The target is the bacterial large ribosomal subunit protein uL24.

Target sequence: MKVKIHKGDTVEVISGRREDKGKRGEVIRVLPDEGRVVVQGVNLRTKHQRQVQAQGRTINPGLVKFEAPIHISNVMLVCPKCGKATRVGINRQAEKAVRVCKKCQAVIDD

Starting nanobody (VHH), numbered sequentially along the chain: EVQLLESGGGEVQPGGSLRLSCAASGFTISEASMSWYRQAPGKQREWVSTITSDGDIYYAESVKGRFTISRDNAKNTLYLQMSSLRAEDTAVYYCAALFYEDDDDDDDFIITGLYWGQGTLVTVKP

Predicted starting complex, target first:
């Protein structure tokens, strides 16, 4: 199934973790086989950075935050034209499929 | 056969006004979502404004408060009233008709047609 959300889109979190609901962020990666996306500042998790020695210096271990993937059903596109969180339609009549905002009905993919 | 014919373009001084028209044939204008787009030389086409089939109206931020979209169902004609025109408004203006079917489920809506006019040139003198 093709994912309608692209890298670089702004999305709004509509479900999932309570601290993330309502956040808007840029999609930094799309995982189409899983139907998941990585959104800047959303679904933050913590991992341990191991201690690293380089040229006699110690890079201290610590907790590093990173964005974990979330399923596309948890987000909605923020239309770059009208600024509203929206579903999109696909116009397949053109040689290349283009996305259309359901609310303002503008073509998004020029 | 859906056809859209824009008119009303021309030259105008900064701060001036123009009214663009888009005469529609082959469909009833209230059945479609009607939009204006514009394309300046060497730039990508830019969305300007939409009036949906339900009558909801949207504007690009760059024209909000200066442009007014409307339609006259008796004349089957879409309008764009432009005021307080600026040099950056210089472009070819296009009328577009979007046809769609809304699914009752939570799925996205289905686009069944997207049609364009040939455009009308608006030039705002420096």
């Amino acid at each position: 199934m093709k994912v309608k959300i692209h890298k670089g889109d702004t999305v709004e979190v509509i479900s999932g973790r309570r601290e993330d609901k309502g956040k808007r962020g840029e999609v930094i990666r799309v995982l189409p086989d899983e139907g998941r996306v990585v959104v800047q500042g959303v679904n933050l998790r913590t991992k341990h950075q191991r201690q690293v020695q380089a040229q006699g210096r110690t890079i201290n271990p610590g907790l590093v935050k990173f964005e974990a993937p979330i399923h596309i059903s948890n987000v909605m596109l923020v239309c770059p034209k009208c600024g509203k969180a929206t579903r999109v339609g696909i116009n397949r009549q053109a040689e290349k499929a283009v996305r259309v905002c359901k609310k303002c009905q503008a073509v998004i993919d020029d | 056969e859906v056809q859209l014919l824009e008119s009303g373009g021309g030259e105008v001084q900064p701060g001036g006004s123009l009214r663009l028209s888009c005469a529609a044939s082959g469909f009833t204008i209230s059945e479609a979502s009607m939009s204006w787009y514009r394309q300046a030389p060497g730039k990508q086409r830019e969305w300007v404004s939409t009036i949906t089939s339900d009558g909801d109206i949207y504007y690009a931020e760059s024209v909000k408060g200066r442009f007014t979209i409307s339609r006259d169902n008796a004349k089957n004609t879409l309008y764009l009233q432009m005021s307080s025109l600026r040099a950056e408004d210089t472009a070819v203006y296009y009328c577009a008709a979007l046809f769609y079917e809304d699914d009752d489920d939570d799925d996205d809506f289905i686009i069944t047609g997207l049609y364009w006019g040939q455009g009308t040139l608006v030039t705002v003198k420096p």

All structures and effects on binding described here are computed predictions, not laboratory measurements.

## Trial 1: D107->G and D108->Y

Both mutations sit in the binder's CDR3. D107 makes a backbone hydrogen bond to target R87, which D108 only grazes. In this binder, the pair sharply reduces predicted binding. The variant has no reliable placement on the target, and the starting design remains the current lead. Removing two negative charges near an arginine may hurt, as may the tyrosine's bulk, but the effects cannot be separated here.

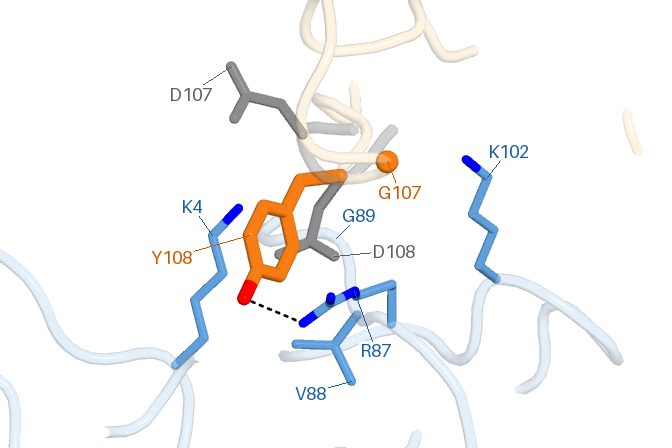
Binder D107->G and D108->Y, with old side chains in gray, new in orange, and target K4, R87, V88, G89 and K102 in blue. Here and below, any dashes link polar atoms that lie close in one sampled model; the text follows the consensus of the predictions, so the two can differ.

## Trial 2: T50->V and L114->A

T50 in CDR2 rests against target C104 and hydrogen-bonds to its backbone. L114 in CDR3 brushes target N91, Q93 and V107. Applied to this binder, the mutations are predicted to be highly detrimental to binding, and both are dropped. No dependable complex emerges. Valine has threonine's shape without its hydroxyl, so a lost hydrogen bond is a plausible cause, although shortening L114 may contribute.

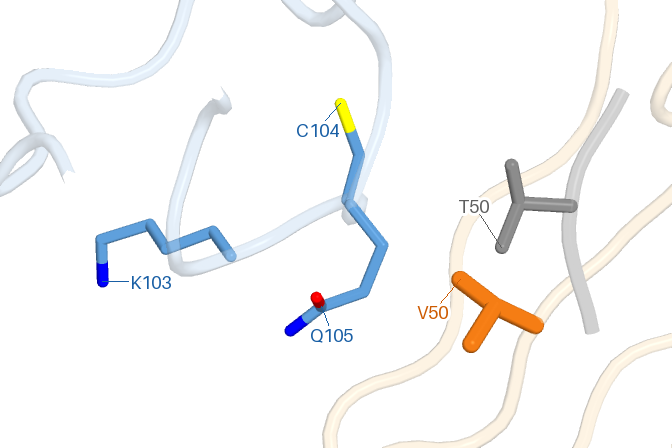
Binder T50->V beside target K103, C104 and Q105.

## Trial 3: Y58->H and I111->V

Y58 in CDR2 lies against target K103 and C104, hydrogen-bonding to the K103 backbone. I111 in CDR3 contacts target G89, I90, N91 and V100. Judged against the current lead, the pair confers essentially no change in predicted binding and is not kept.

H58 retains the hydrogen bond and the packing against target C104, while V111 reaches the same residues as isoleucine. Binder T112 loses its backbone hydrogen bond to target Q93. Both smaller side chains appear to do most of the original work.

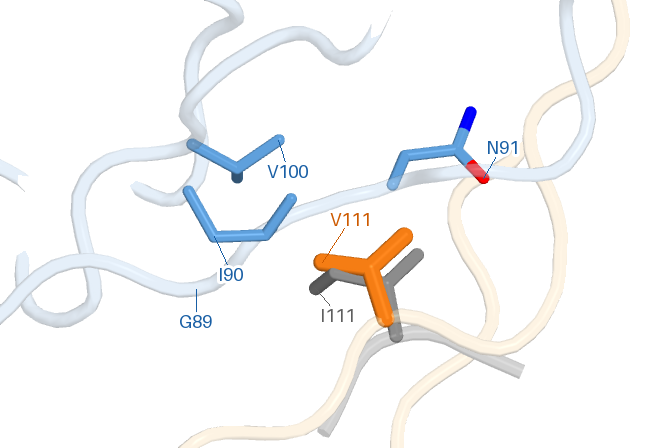
Binder I111->V with target G89, I90, N91 and V100.

## Trial 4: I29->F and I111->V

I29 in CDR1 has no stable contact with the target, while I111 sits on target G89, I90, N91 and V100. Against the target, this variant is predicted to perform better than the current lead, and both mutations carry forward.

V111 keeps the same partners, F29 stays out of the interface, and binder T52 and Y100 stop packing against target Q105. These contacts do not explain the gain. Comparison with trial 3 hints at an indirect benefit from F29, but that trial also changes Y58.

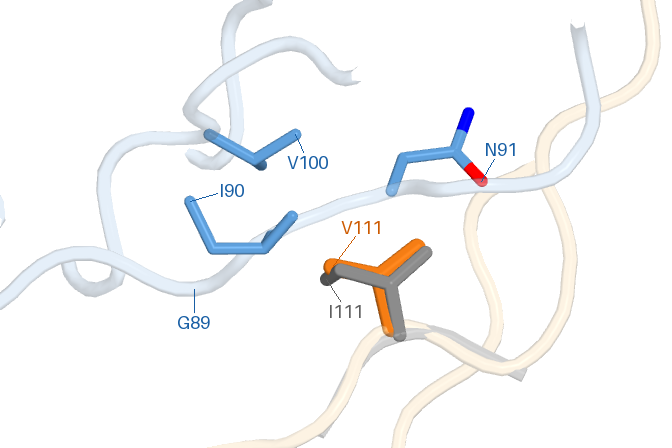
Target G89, I90, N91 and V100 around binder I111->V.

## Trial 5: S33->T and D104->E

S33 in CDR1 hydrogen-bonds to target Q105, and D104 in CDR3 has no lasting target contact. In this binder, the two mutations reduce predicted binding, so neither is kept. T33 preserves the hydrogen bond and adds packing against Q105, while E104 finds no partner. The contacts offer no clear cause, though threonine's extra methyl group may be awkward so close to Q105.

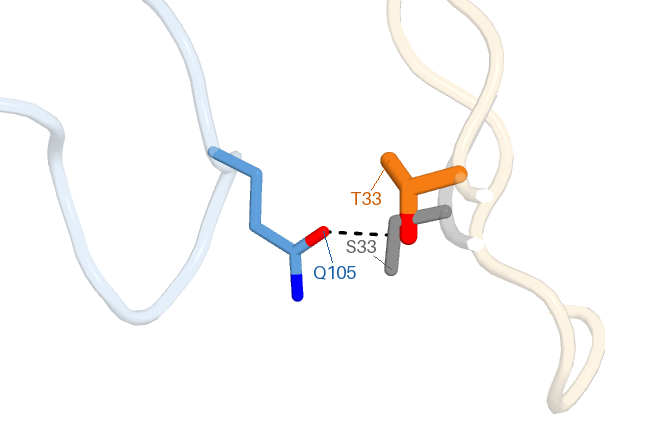
Binder S33->T next to target Q105.

## Trial 6: L98->Q and F109->Q

In CDR3, L98 leans on target V100 and Q105, and F109 covers target V88, G89, V100, C101 and K102. Applied together, the mutations are predicted to be very harmful to binding, and the current lead stands. The variant cannot be placed with confidence. Both original side chains shield target V100 from water, and polar glutamines are probably poor substitutes on this nonpolar surface.

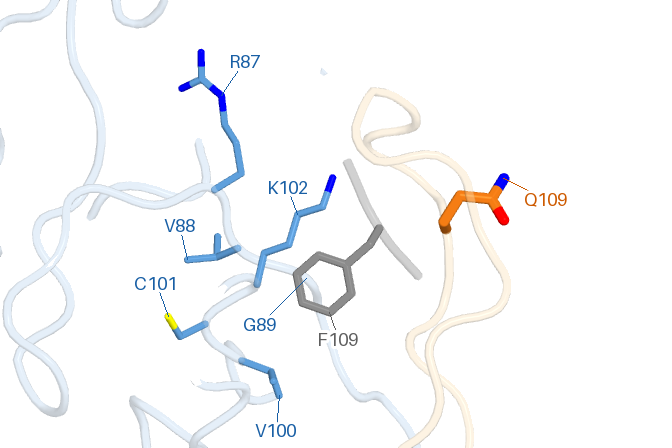
Binder F109->Q, overlaid on the earlier design's pose, with target R87, V88, G89, V100, C101 and K102.

## Trial 7: S33->R and L114->Y

In the current lead, S33 hydrogen-bonds to target Q105, and L114 makes a backbone hydrogen bond to target Q93. Judged against that design, the pair confers diminished predicted binding and is discarded. R33 now lies against target Q105 and Y114 against target V107, but both hydrogen bonds are gone. Packing by the larger side chains seems not to repay that loss.

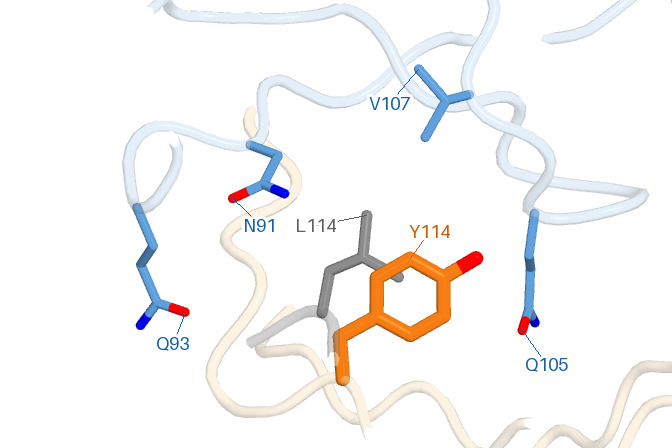
Binder L114->Y among target N91, Q93, Q105 and V107.

## Trial 8: S33->Y and Y115->N

S33 supplies a hydrogen bond to target Q105, while Y115 in CDR3 only skims target Q93. Against the target, the variant is predicted to perform far worse than the current lead, which is retained. There is no trustworthy bound structure to inspect. A tyrosine ring may not fit where serine sits, and Y115 could support CDR3 in a way its slight target contact does not reveal.

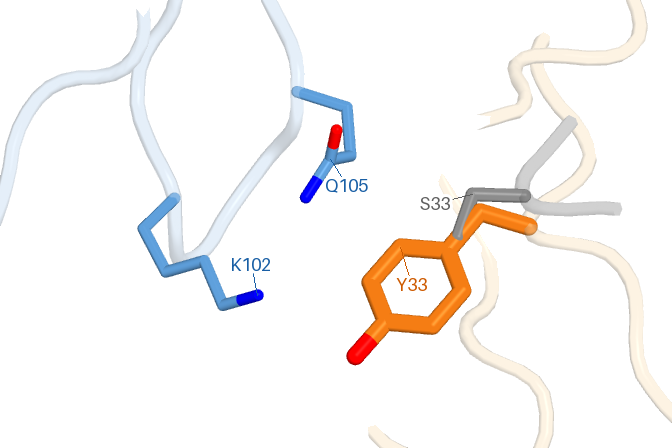
Binder S33->Y near target K102 and Q105.

## Trial 9: S53->R and D56->N

Neither S53 nor D56, both in CDR2, touches the target consistently. In this binder, the two mutations boost predicted binding, and the variant becomes the current lead.

R53 and N56 also lack stable contacts, but the interface shifts elsewhere. Binder T52 and Y100 regain their packing against target Q105, and Y100 adds a hydrogen bond to it, while binder D108 loses a salt bridge to target K4. The benefit may therefore be indirect, through better seating of the loops around Q105.

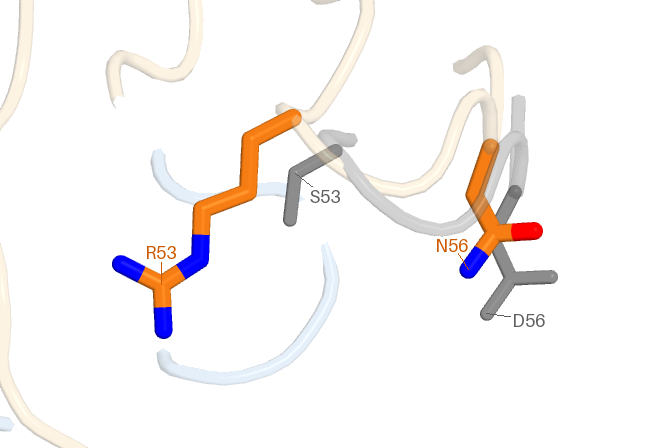
Binder S53->R and D56->N, with no target residue near enough to draw.

## Trial 10: Y100->L and F109->T

Y100 in CDR3 both packs against and hydrogen-bonds to target Q105. F109 spans target V88, G89, V100, C101 and K102. Applied to this binder, the pair is predicted to be strongly detrimental to binding and is dropped.

L100 still touches Q105, but its side chain cannot hydrogen-bond. T109 gains a hydrogen bond to target K102 yet packs only against G89 and K102, and binder L114 loses its backbone bond to target Q93. The new polar contact probably cannot replace the lost bonds and the ring's broad nonpolar coverage.

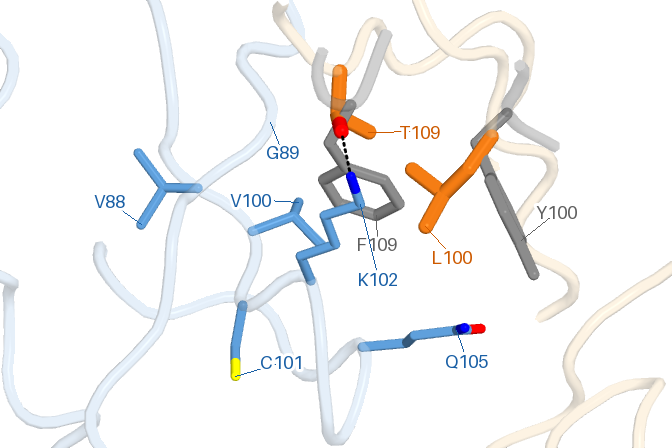
Binder Y100->L and F109->T with target V88, G89, V100, C101, K102 and Q105.

## Trial 11: Y100->E and V111->S

Y100 holds target Q105 through packing and a hydrogen bond, and V111 rests on target G89, I90, N91 and V100. Judged against the current lead, the mutations confer greatly diminished predicted binding, and neither is kept. No convincing binding mode is found. Serine offers less nonpolar surface than valine, and glutamate puts a charge where a ring was, so either could undermine the packing.

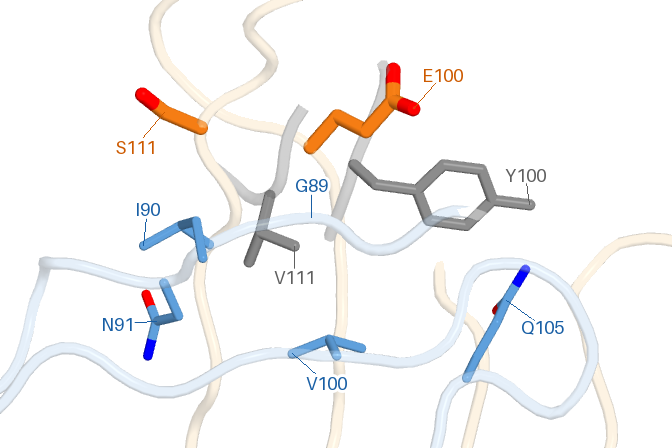
Binder Y100->E and V111->S, superimposed on the earlier design's pose, with target G89, I90, N91, V100 and Q105.

## Trial 12: D104->E and D107->G

Within the acidic stretch of CDR3, D104 has no stable partner and D107 now only grazes target R87. Against the target, the variant is predicted to perform on par with the current lead, which stays in place.

E104 remains unengaged, and G107 makes a backbone hydrogen bond to target K102. Both positions appear tolerant. This casts suspicion on D108->Y in trial 1 and S33->T in trial 5, although the surrounding sequences differ.

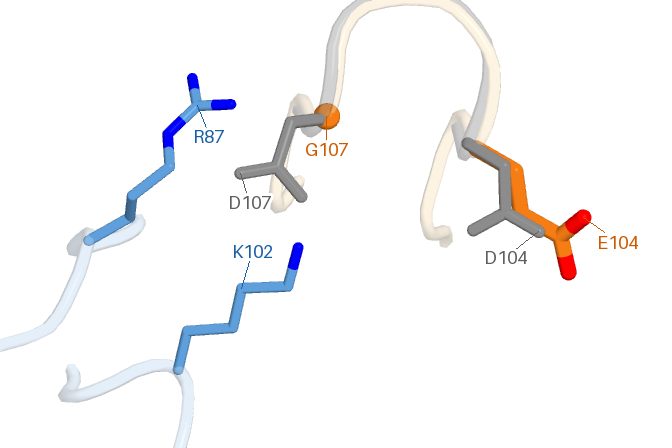
Binder D104->E and D107->G with target R87 and K102.

## Trial 13: F109->S and V111->I

F109 lies across target V88, G89, V100, C101 and K102, and V111 covers the adjoining surface, including target I90 and N91. In this binder, the pair greatly reduces predicted binding and is set aside. The variant has no reliable bound position. Isoleucine already fits position 111 in the starting design, so losing the phenylalanine ring is the likelier cause.

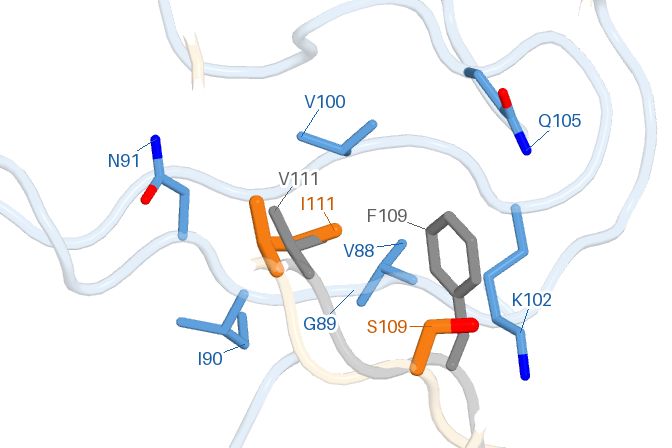
Binder F109->S and V111->I with target V88, G89, I90, N91, V100, K102 and Q105.

## Trial 14: T50->F and D102->E

T50 touches target C104 and hydrogen-bonds to its backbone, while D102 in CDR3 forms a salt bridge with target K102. Applied to this binder, the mutations are predicted to be severely detrimental to binding, and both are discarded. No credible complex results. Glutamate keeps the charge, though with a longer reach, whereas phenylalanine adds bulk and removes the hydroxyl. As in trial 2, the loss may reflect a need for that hydroxyl.

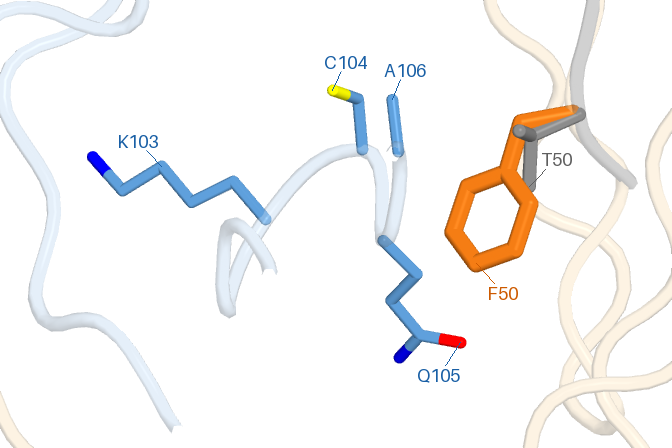
Binder T50->F, placed on the earlier design's pose, beside target K103, C104, Q105 and A106.

## Trial 15: S33->G and S35->V

Both serines are in CDR1, where S33 hydrogen-bonds to target Q105 and S35 just reaches it. Judged against the current lead, the pair confers improved predicted binding, and both mutations carry forward.

G33 and V35 touch Q105 only lightly, but binder T50 now packs against it. The serine hydrogen bond thus seems dispensable. Removing the side chain may let Q105 settle against T50, which fits the losses seen with threonine, arginine and tyrosine at position 33. V35 may also contribute.

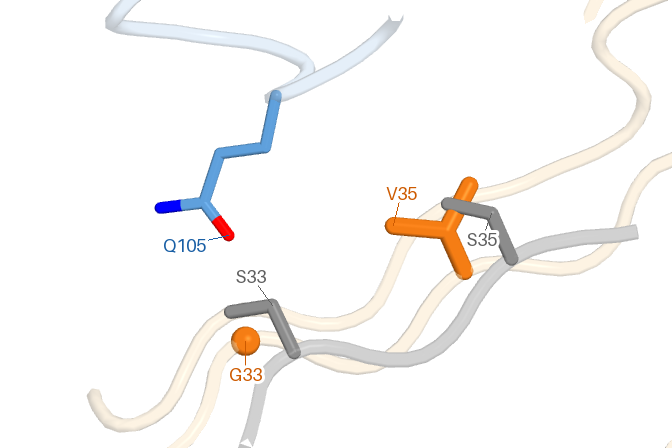
Binder S33->G and S35->V beside target Q105.

## Trial 16: Y100->I and F109->K

Y100 packs against target Q105 and hydrogen-bonds to it, and F109 covers target V88, G89, V100, C101 and K102. Against the target, the variant is predicted to perform far worse than the current lead and is dropped. Its placement is too uncertain to assign contacts. Isoleucine lacks a hydrogen-bonding side chain, and lysine brings positive charge to a nonpolar patch beside target K102, so both are plausible liabilities.

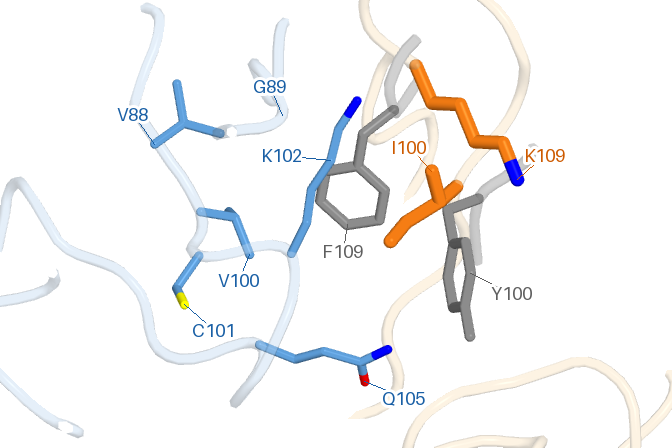
Binder Y100->I and F109->K with target V88, G89, V100, C101, K102 and Q105.

## Trial 17: V111->N and Y115->T

V111 sits against target G89, I90, N91 and V100, while Y115 has a glancing contact with target Q93. In this binder, the mutations steeply reduce predicted binding, and the current lead is unchanged. No well-defined complex emerges. Like serine, asparagine may be too polar for a site that accepts valine and isoleucine, though the loss of the Y115 ring could also matter.

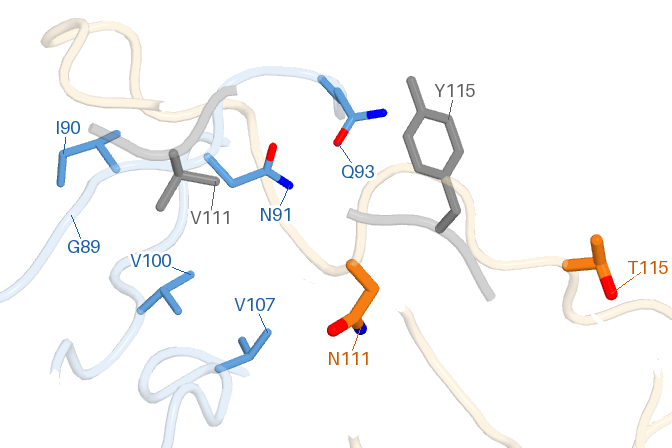
Binder V111->N and Y115->T, overlaid on the earlier design's pose, with target G89, I90, N91, Q93, V100 and V107.

## Trial 18: Y58->R and Y115->G

Y58 now rests on target K84, K103 and C104, and Y115 brushes target Q93. Applied to this binder, the pair is predicted to be highly detrimental to binding and is not kept. The bound arrangement is unresolved. The target's lysines may repel arginine, whereas the mostly neutral histidine ring is tolerated in trial 3. Glycine at position 115 may also loosen the base of CDR3.

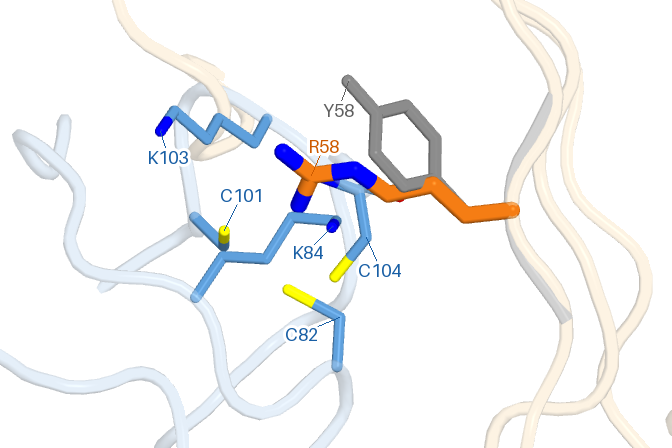
Binder Y58->R, superimposed on the earlier design's pose, with target C82, K84, C101, K103 and C104.

## The final design and what the predictions favor

The best design comes from trial 15 and carries I29->F, S33->G, S35->V, S53->R, D56->N and I111->V. Its predicted binding is far better than that of the starting design, and its interface is modelled with confidence.

Final sequence: EVQLLESGGGEVQPGGSLRLSCAASGFTFSEAGMVWYRQAPGKQREWVSTITRDGNIYYAESVKGRFTISRDNAKNTLYLQMSSLRAEDTAVYYCAALFYEDDDDDDDFIVTGLYWGQGTLVTVKP

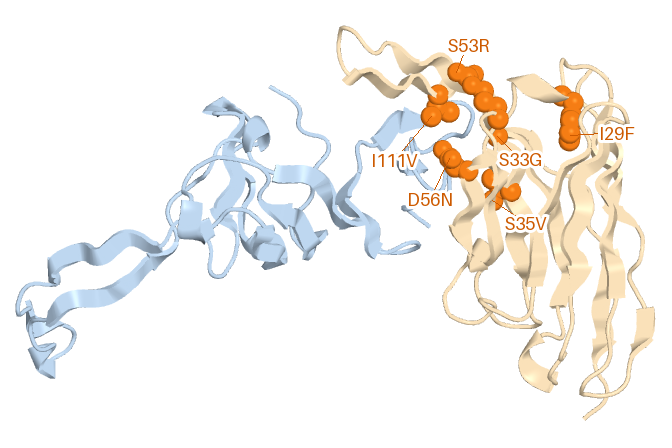
The whole final complex, with the target in pale blue, the binder in pale orange and side chains that differ from the start as orange spheres.

The predictions favor hydrophobic cover for the surface around target G89 and V100. The binder supplies it with L98, an aromatic ring at 109, and valine or isoleucine at 111. Every variant with a polar or charged replacement at these positions fares much worse, although each carries a second mutation.

Around target C104, they favor a small hydroxyl-bearing side chain at binder position 50 and a neutral ring at 58. Target Q105 is best surrounded by binder T50, T52, L98 and a hydrogen-bonding tyrosine at 100, with glycine at 33, alongside V35, apparently leaving it room.

Two binder framework residues, never varied here, also carry the interface: W47 lies on target K81, C82, C104 and A106, and Y37 hydrogen-bonds to the backbone of target V107. Binder L114 makes a backbone hydrogen bond to target Q93. Binder D102 and D107 form salt bridges with target K102 and R87 respectively, though D107 appears replaceable.

The changes to avoid are polar groups on the hydrophobic patch, added bulk at binder position 33, loss of the hydroxyl at 50 or the tyrosine at 100, positive charge beside the target's lysines, and possibly replacement of Y115. The predicted gains come from keeping the chemistry of the main contacts while adjusting residues beside them or outside the interface.